The binder covers a largely helical surface of YjcF, a protein from Rhodobacterales, where leucines, valines and a tyrosine lie among acidic side chains. It is a 71-residue minibinder that meets this surface with its second and third helices. All structures and effects described here are predictions, and none has been tested by experiment.

Target sequence: MIDDSSFDIQIVTEPDDLEACLALRYDVFVTEQDVPLDEEVDGDDPNCAHVLVRDAGTPIGAARFKYANGAGKIQRVCVPHAARGRGIGAHIIQFIVAQMRAQPDCQVAKLGAQTHAIAFYERLGFEISSEEYLDANIPHKDMELDLTTS

Starting binder: DKEEIEEIERIFEEFKKWWRENGGDLSDPYFRFFVKIYERALNAIKSGRDSERAIDIFLSLIPALKKMLAQ

The two are predicted to dock like this:
């Protein structure tokens, strides 16, 4: 569940907030996980909504999501190492799922989970929907949450 | 070294020109992010530490930003 601290979560509308998302993604995926930058910045950001979490002005989490073919795809979920263990990841996913449930044509939420994070997404109601595969040399499985049952 | 710094600076200025000519604003968050990556590459060359990786990251961002701006 969401930590009772005064976290601020929003859909990004300001350039400075988008820059903060990029900086967080760089720190987590490129610096920490060695994801190639040209895979991290893939040209798809303009087609996505972006989410930023701040704690008293400090960026502490980011993600992006988009809609296609009746599905909502969640991507780039990241929390910097110093901010982990405070429920920020769950807050991001719950916020995005709420956006998707409000979207009339969105029937399913989808994501590719690093295998170490599968249990986290299962606690949020996601179910495994693929066999294991490598993405940027990191093991993943696809996971889905059916949005039509509420 | 000096030759690497001059080459990276040339590439940066050429891309900055391209960005502006193709409708990009220098205040755009992706361009500001690119400036930070450029500065990291320059600092890595000057320090002699991890310069190959920092240069590769800098160079790889250019086609990614071109693709994004063309959309």
């Amino acid at each position: 569940m969401i930590d009772d601290s005064s976290f601020d979560i929003q859909i990004v509308t300001e350039p400075d907030d988008l820059e903060a998302c990029l900086a967080l993604r760089y720190d987590v995926f490129v610096t920490e996980q060695d994801v190639p930058l040209d895979e991290e910045v893939d040209g798809d950001d303009p087609n996505c909504a972006h989410v930023l979490v701040r704690d008293a002005g400090t960026p502490i989490g980011a993600a992006r999501f988009k809609y296609a073919n009746g599905a909502g795809k969640i991507q780039r979920v990241c929390v910097p190492h110093a901010a982990r263990g405070r429920g920020i990841g769950a807050h991001i996913i719950q916020f995005i799922v709420a956006q998707m449930r409000a979207q009339p044509d969105c029937q399913v939420a989808k994501l590719g989970a690093q295998t170490h994070a599968i249990a986290f997404y299962e606690r949020l109601g996601f179910e495994i929907s693929s066999e294991e595969y490598l993405d940027a040399n990191i093991p993943h499985k696809d996971m889905e949450l059916d949005l039509t049952t509420s | 070294d000096k030759e690497e710094i001059e080459e990276i600076e040339r590439i940066f200025e050429e891309f900055k020109k391209w960005w502006r000519e193709n409708g990009g604003d220098l205040s755009d968050p992706y361009f500001r992010f690119f400036v930070k990556i450029y500065e990291r590459a320059l600092n890595a060359i000057k320090s002699g530490r991890d310069s190959e990786r920092a240069i590769d990251i800098f160079l790889s961002l250019i086609p990614a930003l071109k693709k994004m701006l063309a959309q």

Each variant carries substitutions in the binder and is compared with the parent sequence, meaning the best design so far.

The first variant combines p.Ser60Gln and p.Lys66Arg in helix 3. Ser60 grazes target Leu37 and Asp38, while Lys66 has no lasting contact. With both substitutions, the complex is predicted to be about as stable as before. Gln60 also brushes target Pro36 and Arg66 finds no partner, so the interface changes little. Neither is kept.

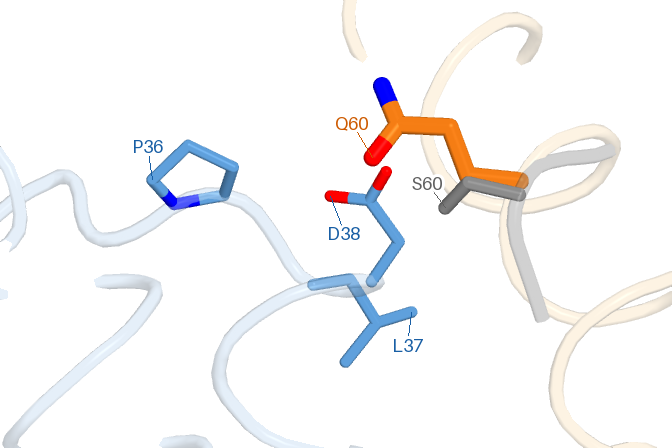
Binder p.Ser60Gln, with the old side chain gray, the new one orange, and target Pro36, Leu37 and Asp38 blue. Throughout, dashed lines are the polar contacts of just the one model drawn; the text follows the consensus of the predictions, so the two can differ.

In helix 2, p.Arg32Asn replaces an arginine that forms salt bridges with target Asp16 and Glu19. It seems binding-neutral in the model and is set aside. Asn32 still rests against Glu19 without the bridges, suggesting that they add little, as is common for charge pairs exposed to water.

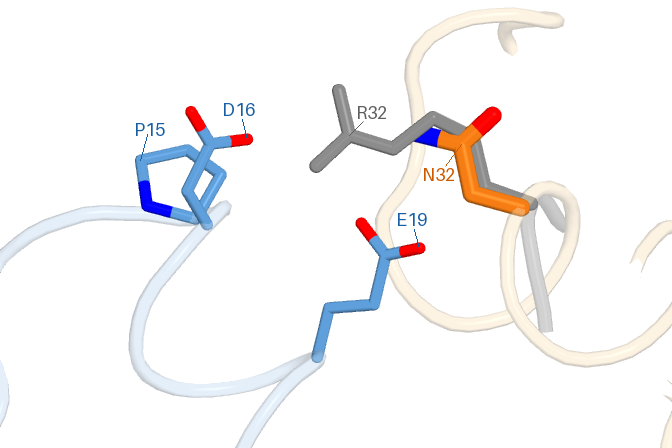
Binder p.Arg32Asn with target Pro15, Asp16 and Glu19.

The helix 3 substitution p.Met68Val shortens a side chain that skims target Gly43. As a result, predicted affinity roughly holds, and the parent sequence stays. Val68 only brushes target Val41, so this position is probably peripheral.

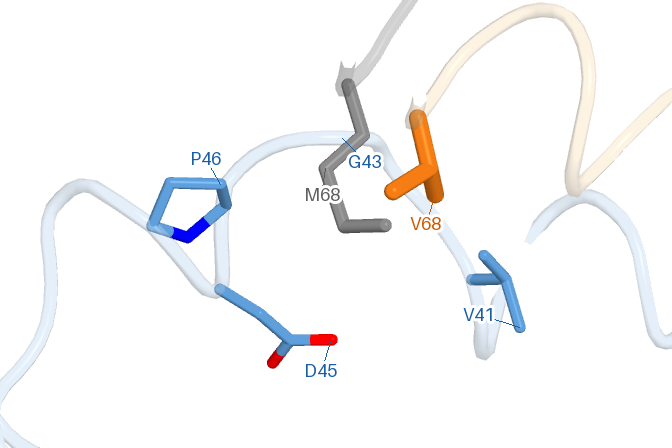
Binder p.Met68Val with target Val41, Gly43, Asp45 and Pro46.

One turn earlier, p.Ala64Ile enlarges a residue that just reaches target Val41. Assuming the binder acquires it, the complex is expected to be more stable. Ile64 settles against target Leu37, Asp38 and Val41, probably burying nonpolar surface that alanine is too small to cover. It joins the parent sequence.

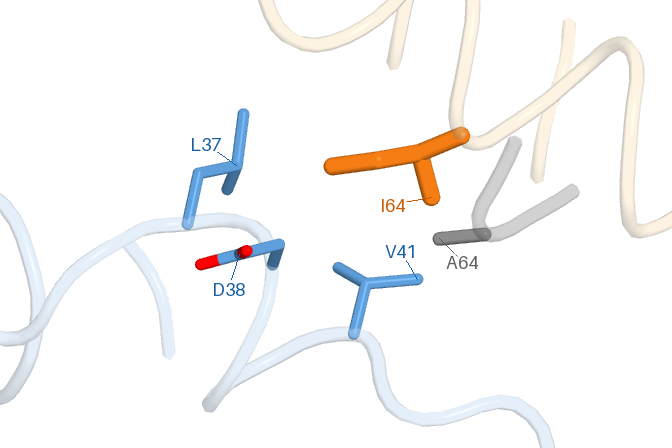
Binder p.Ala64Ile with target Leu37, Asp38 and Val41.

Also in helix 3, p.Arg53Asn replaces an arginine that hydrogen-bonds to the backbone of target Val30 and forms a salt bridge with Asp34. This appears to hurt modelled binding, so Arg53 stays. The variant has no reliable placement on the target. Short, neutral asparagine plausibly lacks the reach and charge needed here.

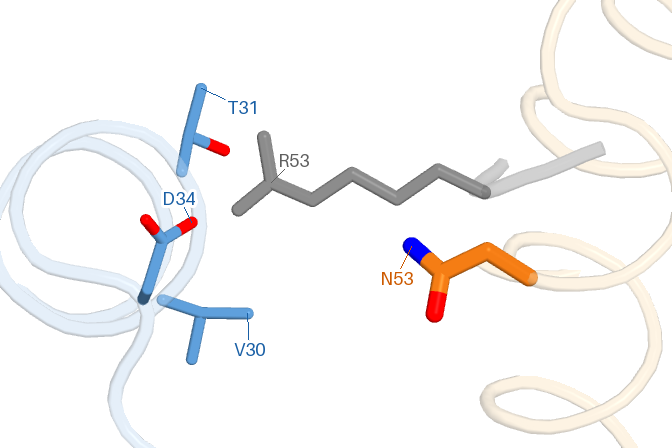
Binder p.Arg53Asn with target Val30, Thr31 and Asp34.

In helix 2, p.Arg40Tyr exchanges an arginine that lies against target Tyr26 and pairs with Asp27. Computed affinity decreases as a result, and Arg40 is retained. Tyr40 only glances off Tyr26, so the ring apparently replaces neither the packing nor the salt bridge.

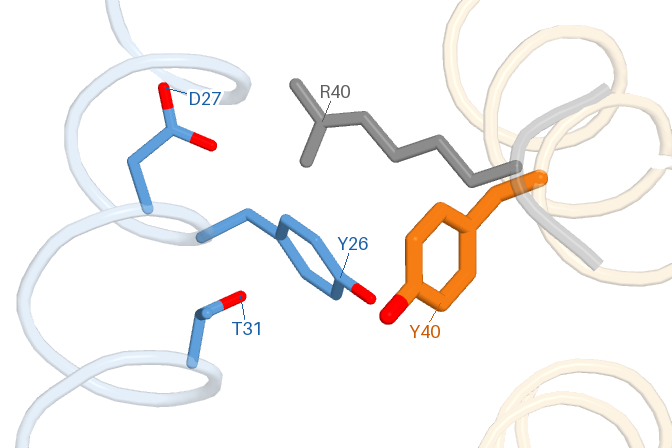
Binder p.Arg40Tyr with target Tyr26, Asp27 and Thr31.

Another variant pairs p.Tyr30Asn with p.Ile64Lys. Tyr30, in helix 2, contacts target Leu22 and hydrogen-bonds to Asp45, while Ile64 covers target Leu37, Asp38 and Val41. If the binder acquires both, the complex is predicted to be far less stable, and they are dropped. No dependable bound arrangement emerges. Losing nonpolar packing at both sites is a likely cause, but the blame cannot be apportioned.

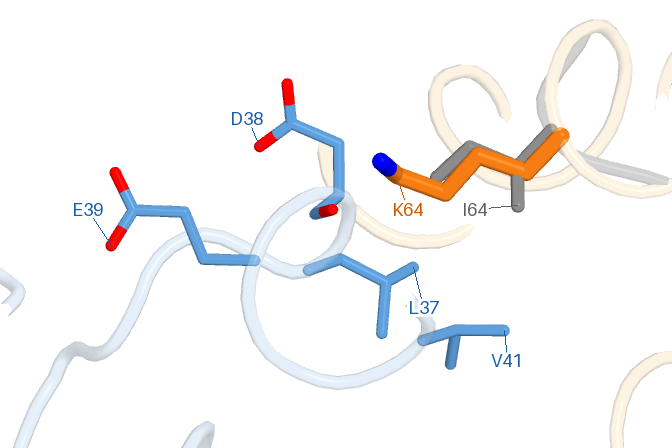
Binder p.Ile64Lys, laid onto the earlier design's pose, with target Leu37, Asp38, Glu39 and Val41.

In helix 3, p.Ile57Asn puts an amide where isoleucine leans on target Tyr26. This seems to help modelled binding. Asn57 keeps that contact and adds a hydrogen bond to Tyr26, which may explain the gain: tyrosine offers a polar hydroxyl as well as a ring. Asn57 is carried forward.

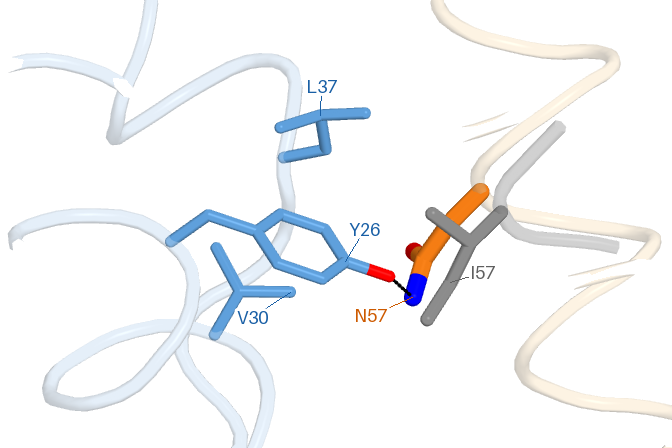
Binder p.Ile57Asn with target Tyr26, Val30 and Leu37.

In helix 2, p.Phe33Gly removes a ring seated on target Leu22, Ala23 and Tyr26. Predicted affinity falls sharply, so Phe33 stays. The variant cannot be positioned with confidence. Glycine probably leaves this hydrophobic patch uncovered and may also loosen the helix.

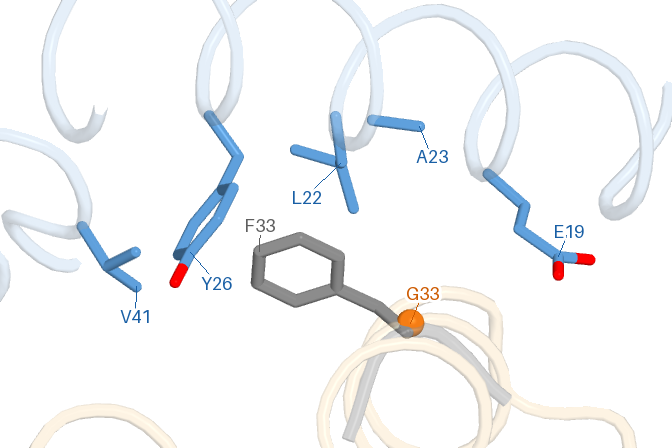
Binder p.Phe33Gly with target Glu19, Leu22, Ala23, Tyr26 and Val41.

With p.Phe33Glu, the same ring gives way to an acidic side chain. Given this substitution, the complex is expected to be less stable, and the parent sequence stands. Glu33 packs only against target Leu22, and the binder shifts. It gains contacts with target Pro46 and Leu37, but Tyr30 loses its hydrogen bond, Arg40 its salt bridge, and Arg53 its backbone hydrogen bond, which in the parent goes to target Thr31. A carboxylate likely fits poorly on a nonpolar patch surrounded by acids.

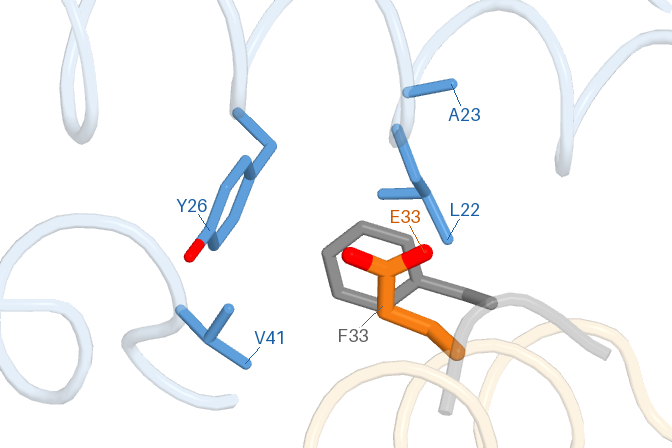
Binder p.Phe33Glu with target Leu22, Ala23, Tyr26 and Val41.

Back in helix 3, p.Ile64His replaces the isoleucine covering target Leu37, Asp38 and Val41. It seems to hurt predicted binding badly and is discarded. His64 hydrogen-bonds to the Val41 backbone but packs only against Asp38. Binder Asn57 and Leu61 gain packing, while Tyr30 and Arg53 lose their hydrogen bonds. The polar ring appears to be a poor trade for aliphatic bulk.

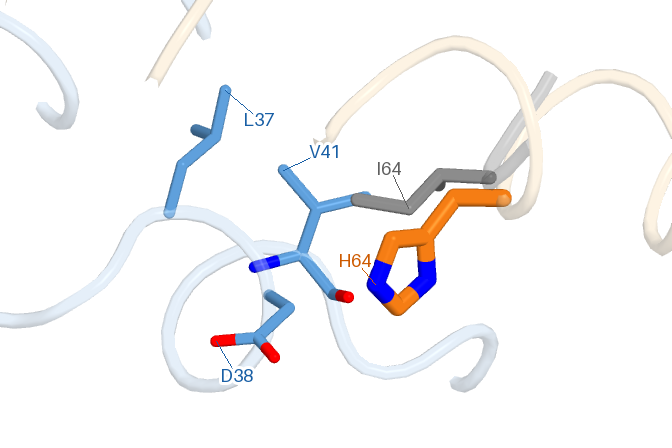
Binder p.Ile64His with target Leu37, Asp38 and Val41.

Next, p.Ser60Gln returns alone, at a serine that now grazes just target Leu37. As a result, computed affinity increases, and Gln60 enters the parent sequence. Its contact with Leu37 is still faint, so the contacts do not explain the gain. The earlier neutral result included p.Lys66Arg and lacked Ile64 and Asn57, and either difference could matter.

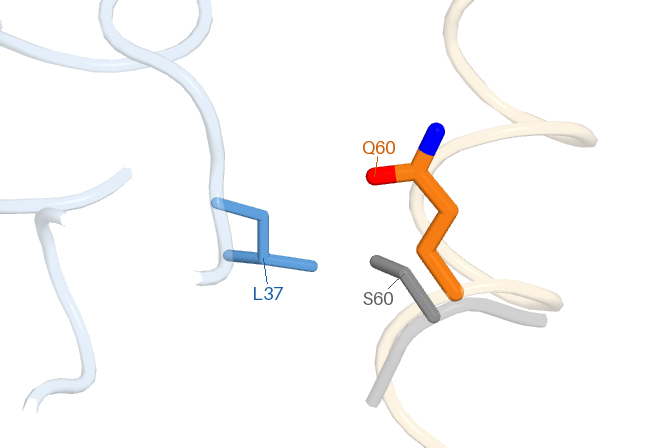
Binder p.Ser60Gln with target Leu37.

The following variant combines p.Glu7Arg in helix 1 with p.Lys36Arg in helix 2. Glu7 has no persistent target contact, while Lys36 forms a salt bridge with target Glu19. Assuming the binder acquires both, the complex is predicted to be more stable, and both are kept. Arg36 preserves the bridge and also reaches target Ala23. Arg7 remains unpartnered, though its charge reversal may suit an acidic target. Either or both could be responsible.

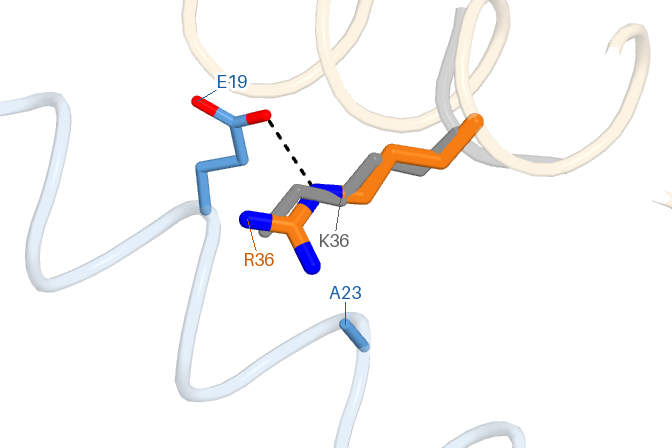
Binder p.Lys36Arg with target Glu19 and Ala23.

With p.Tyr30Gln, the binder exchanges the ring that contacts target Leu22 and hydrogen-bonds to Asp45. This looks harmful to modelled binding, so Tyr30 remains. Gln30 only skims target Leu22, Val41 and Asp45. An amide probably cannot match tyrosine's combination of packing and reach, consistent with the earlier variant containing Asn30.

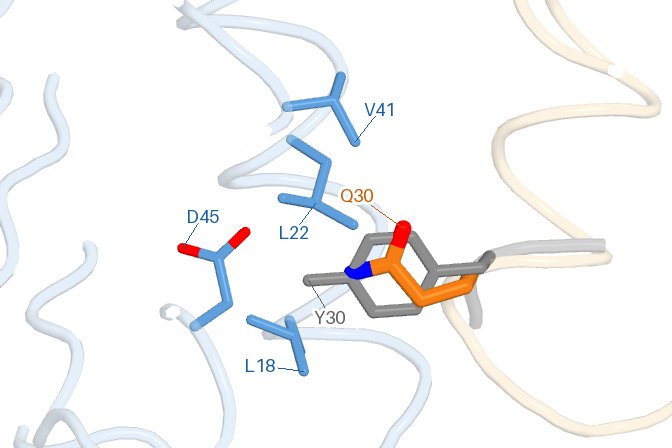
Binder p.Tyr30Gln with target Leu18, Leu22, Val41 and Asp45.

In helix 1, p.Glu6Arg reverses a charge outside the interface. Predicted affinity holds about level, and the substitution is left out. Arg6 makes no lasting contact either, suggesting that extra positive charge is not automatically useful.

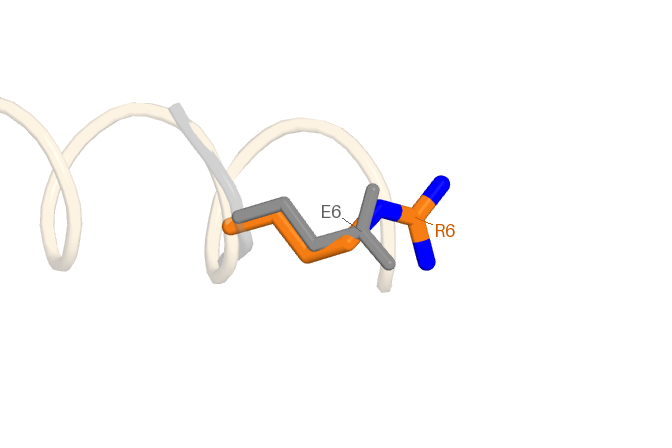
Binder p.Glu6Arg, with no target residue close enough to draw.

In the same helix, p.Phe12Tyr adds a hydroxyl to a ring with no regular target partner. With it, the complex is expected to be about as stable as before, so Phe12 stays. Tyr12 is also away from the interface, which likely explains the result.

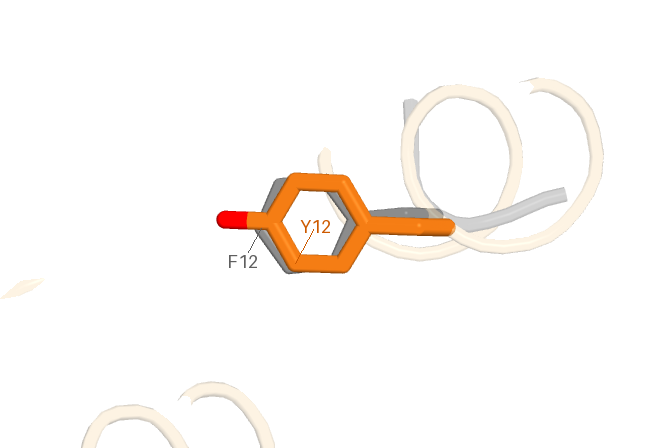
Binder p.Phe12Tyr, with no target residue near enough to show.

In helix 2, p.Phe33Leu puts a smaller hydrophobic residue in place of the ring on target Leu22, Ala23 and Tyr26. It seems binding-neutral in the model and is not adopted. Leu33 packs against Leu22 alone. Taken with glycine and glutamate, this suggests that nonpolar bulk matters more here than aromaticity.

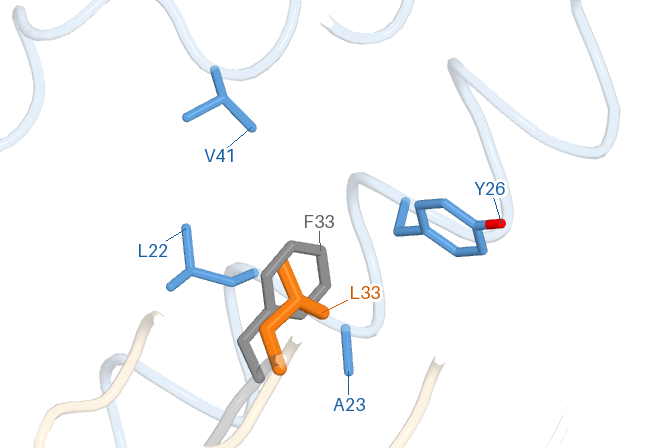
Binder p.Phe33Leu with target Leu22, Ala23, Tyr26 and Val41.

The best design carries p.Glu7Arg, p.Lys36Arg, p.Ile57Asn, p.Ser60Gln and p.Ala64Ile. Its interface is confidently modelled, and it is predicted to bind far better than the starting binder.

Final binder: DKEEIERIERIFEEFKKWWRENGGDLSDPYFRFFVRIYERALNAIKSGRDSERAIDNFLQLIPILKKMLAQ

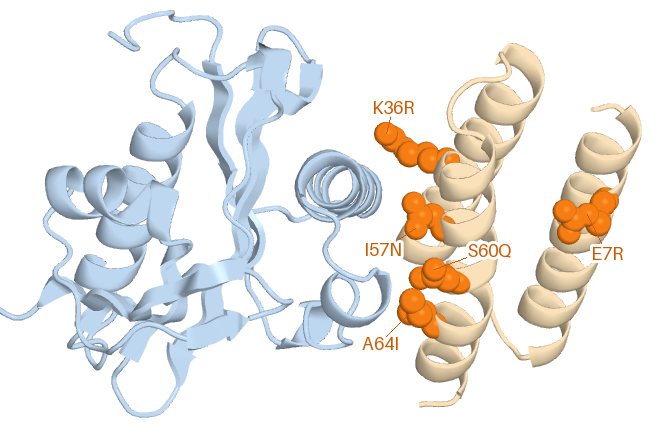
The final complex, with the target pale blue, the binder pale orange, and side chains that differ from the start as orange spheres.

Against this surface, the predictions favor hydrophobic anchors supported by well-placed polar groups. Binder position 33 calls for phenylalanine or leucine against target Leu22, and position 64 for isoleucine over target Leu37 and Val41. Tyrosine at 30 and asparagine at 57 combine packing with hydrogen bonds to target Asp45 and Tyr26, respectively, while arginines at 40 and 53 reach target Asp27 and Asp34. Binder Gln60 is favored for unclear reasons, and Arg7 and Arg36 are supported only as a pair. Positions 6, 12, 32 and 68 tolerate the substitutions tried. The predictions argue against glycine or an acid at 33, histidine at 64, glutamine at 30, and neutral replacements such as tyrosine at 40 or asparagine at 53.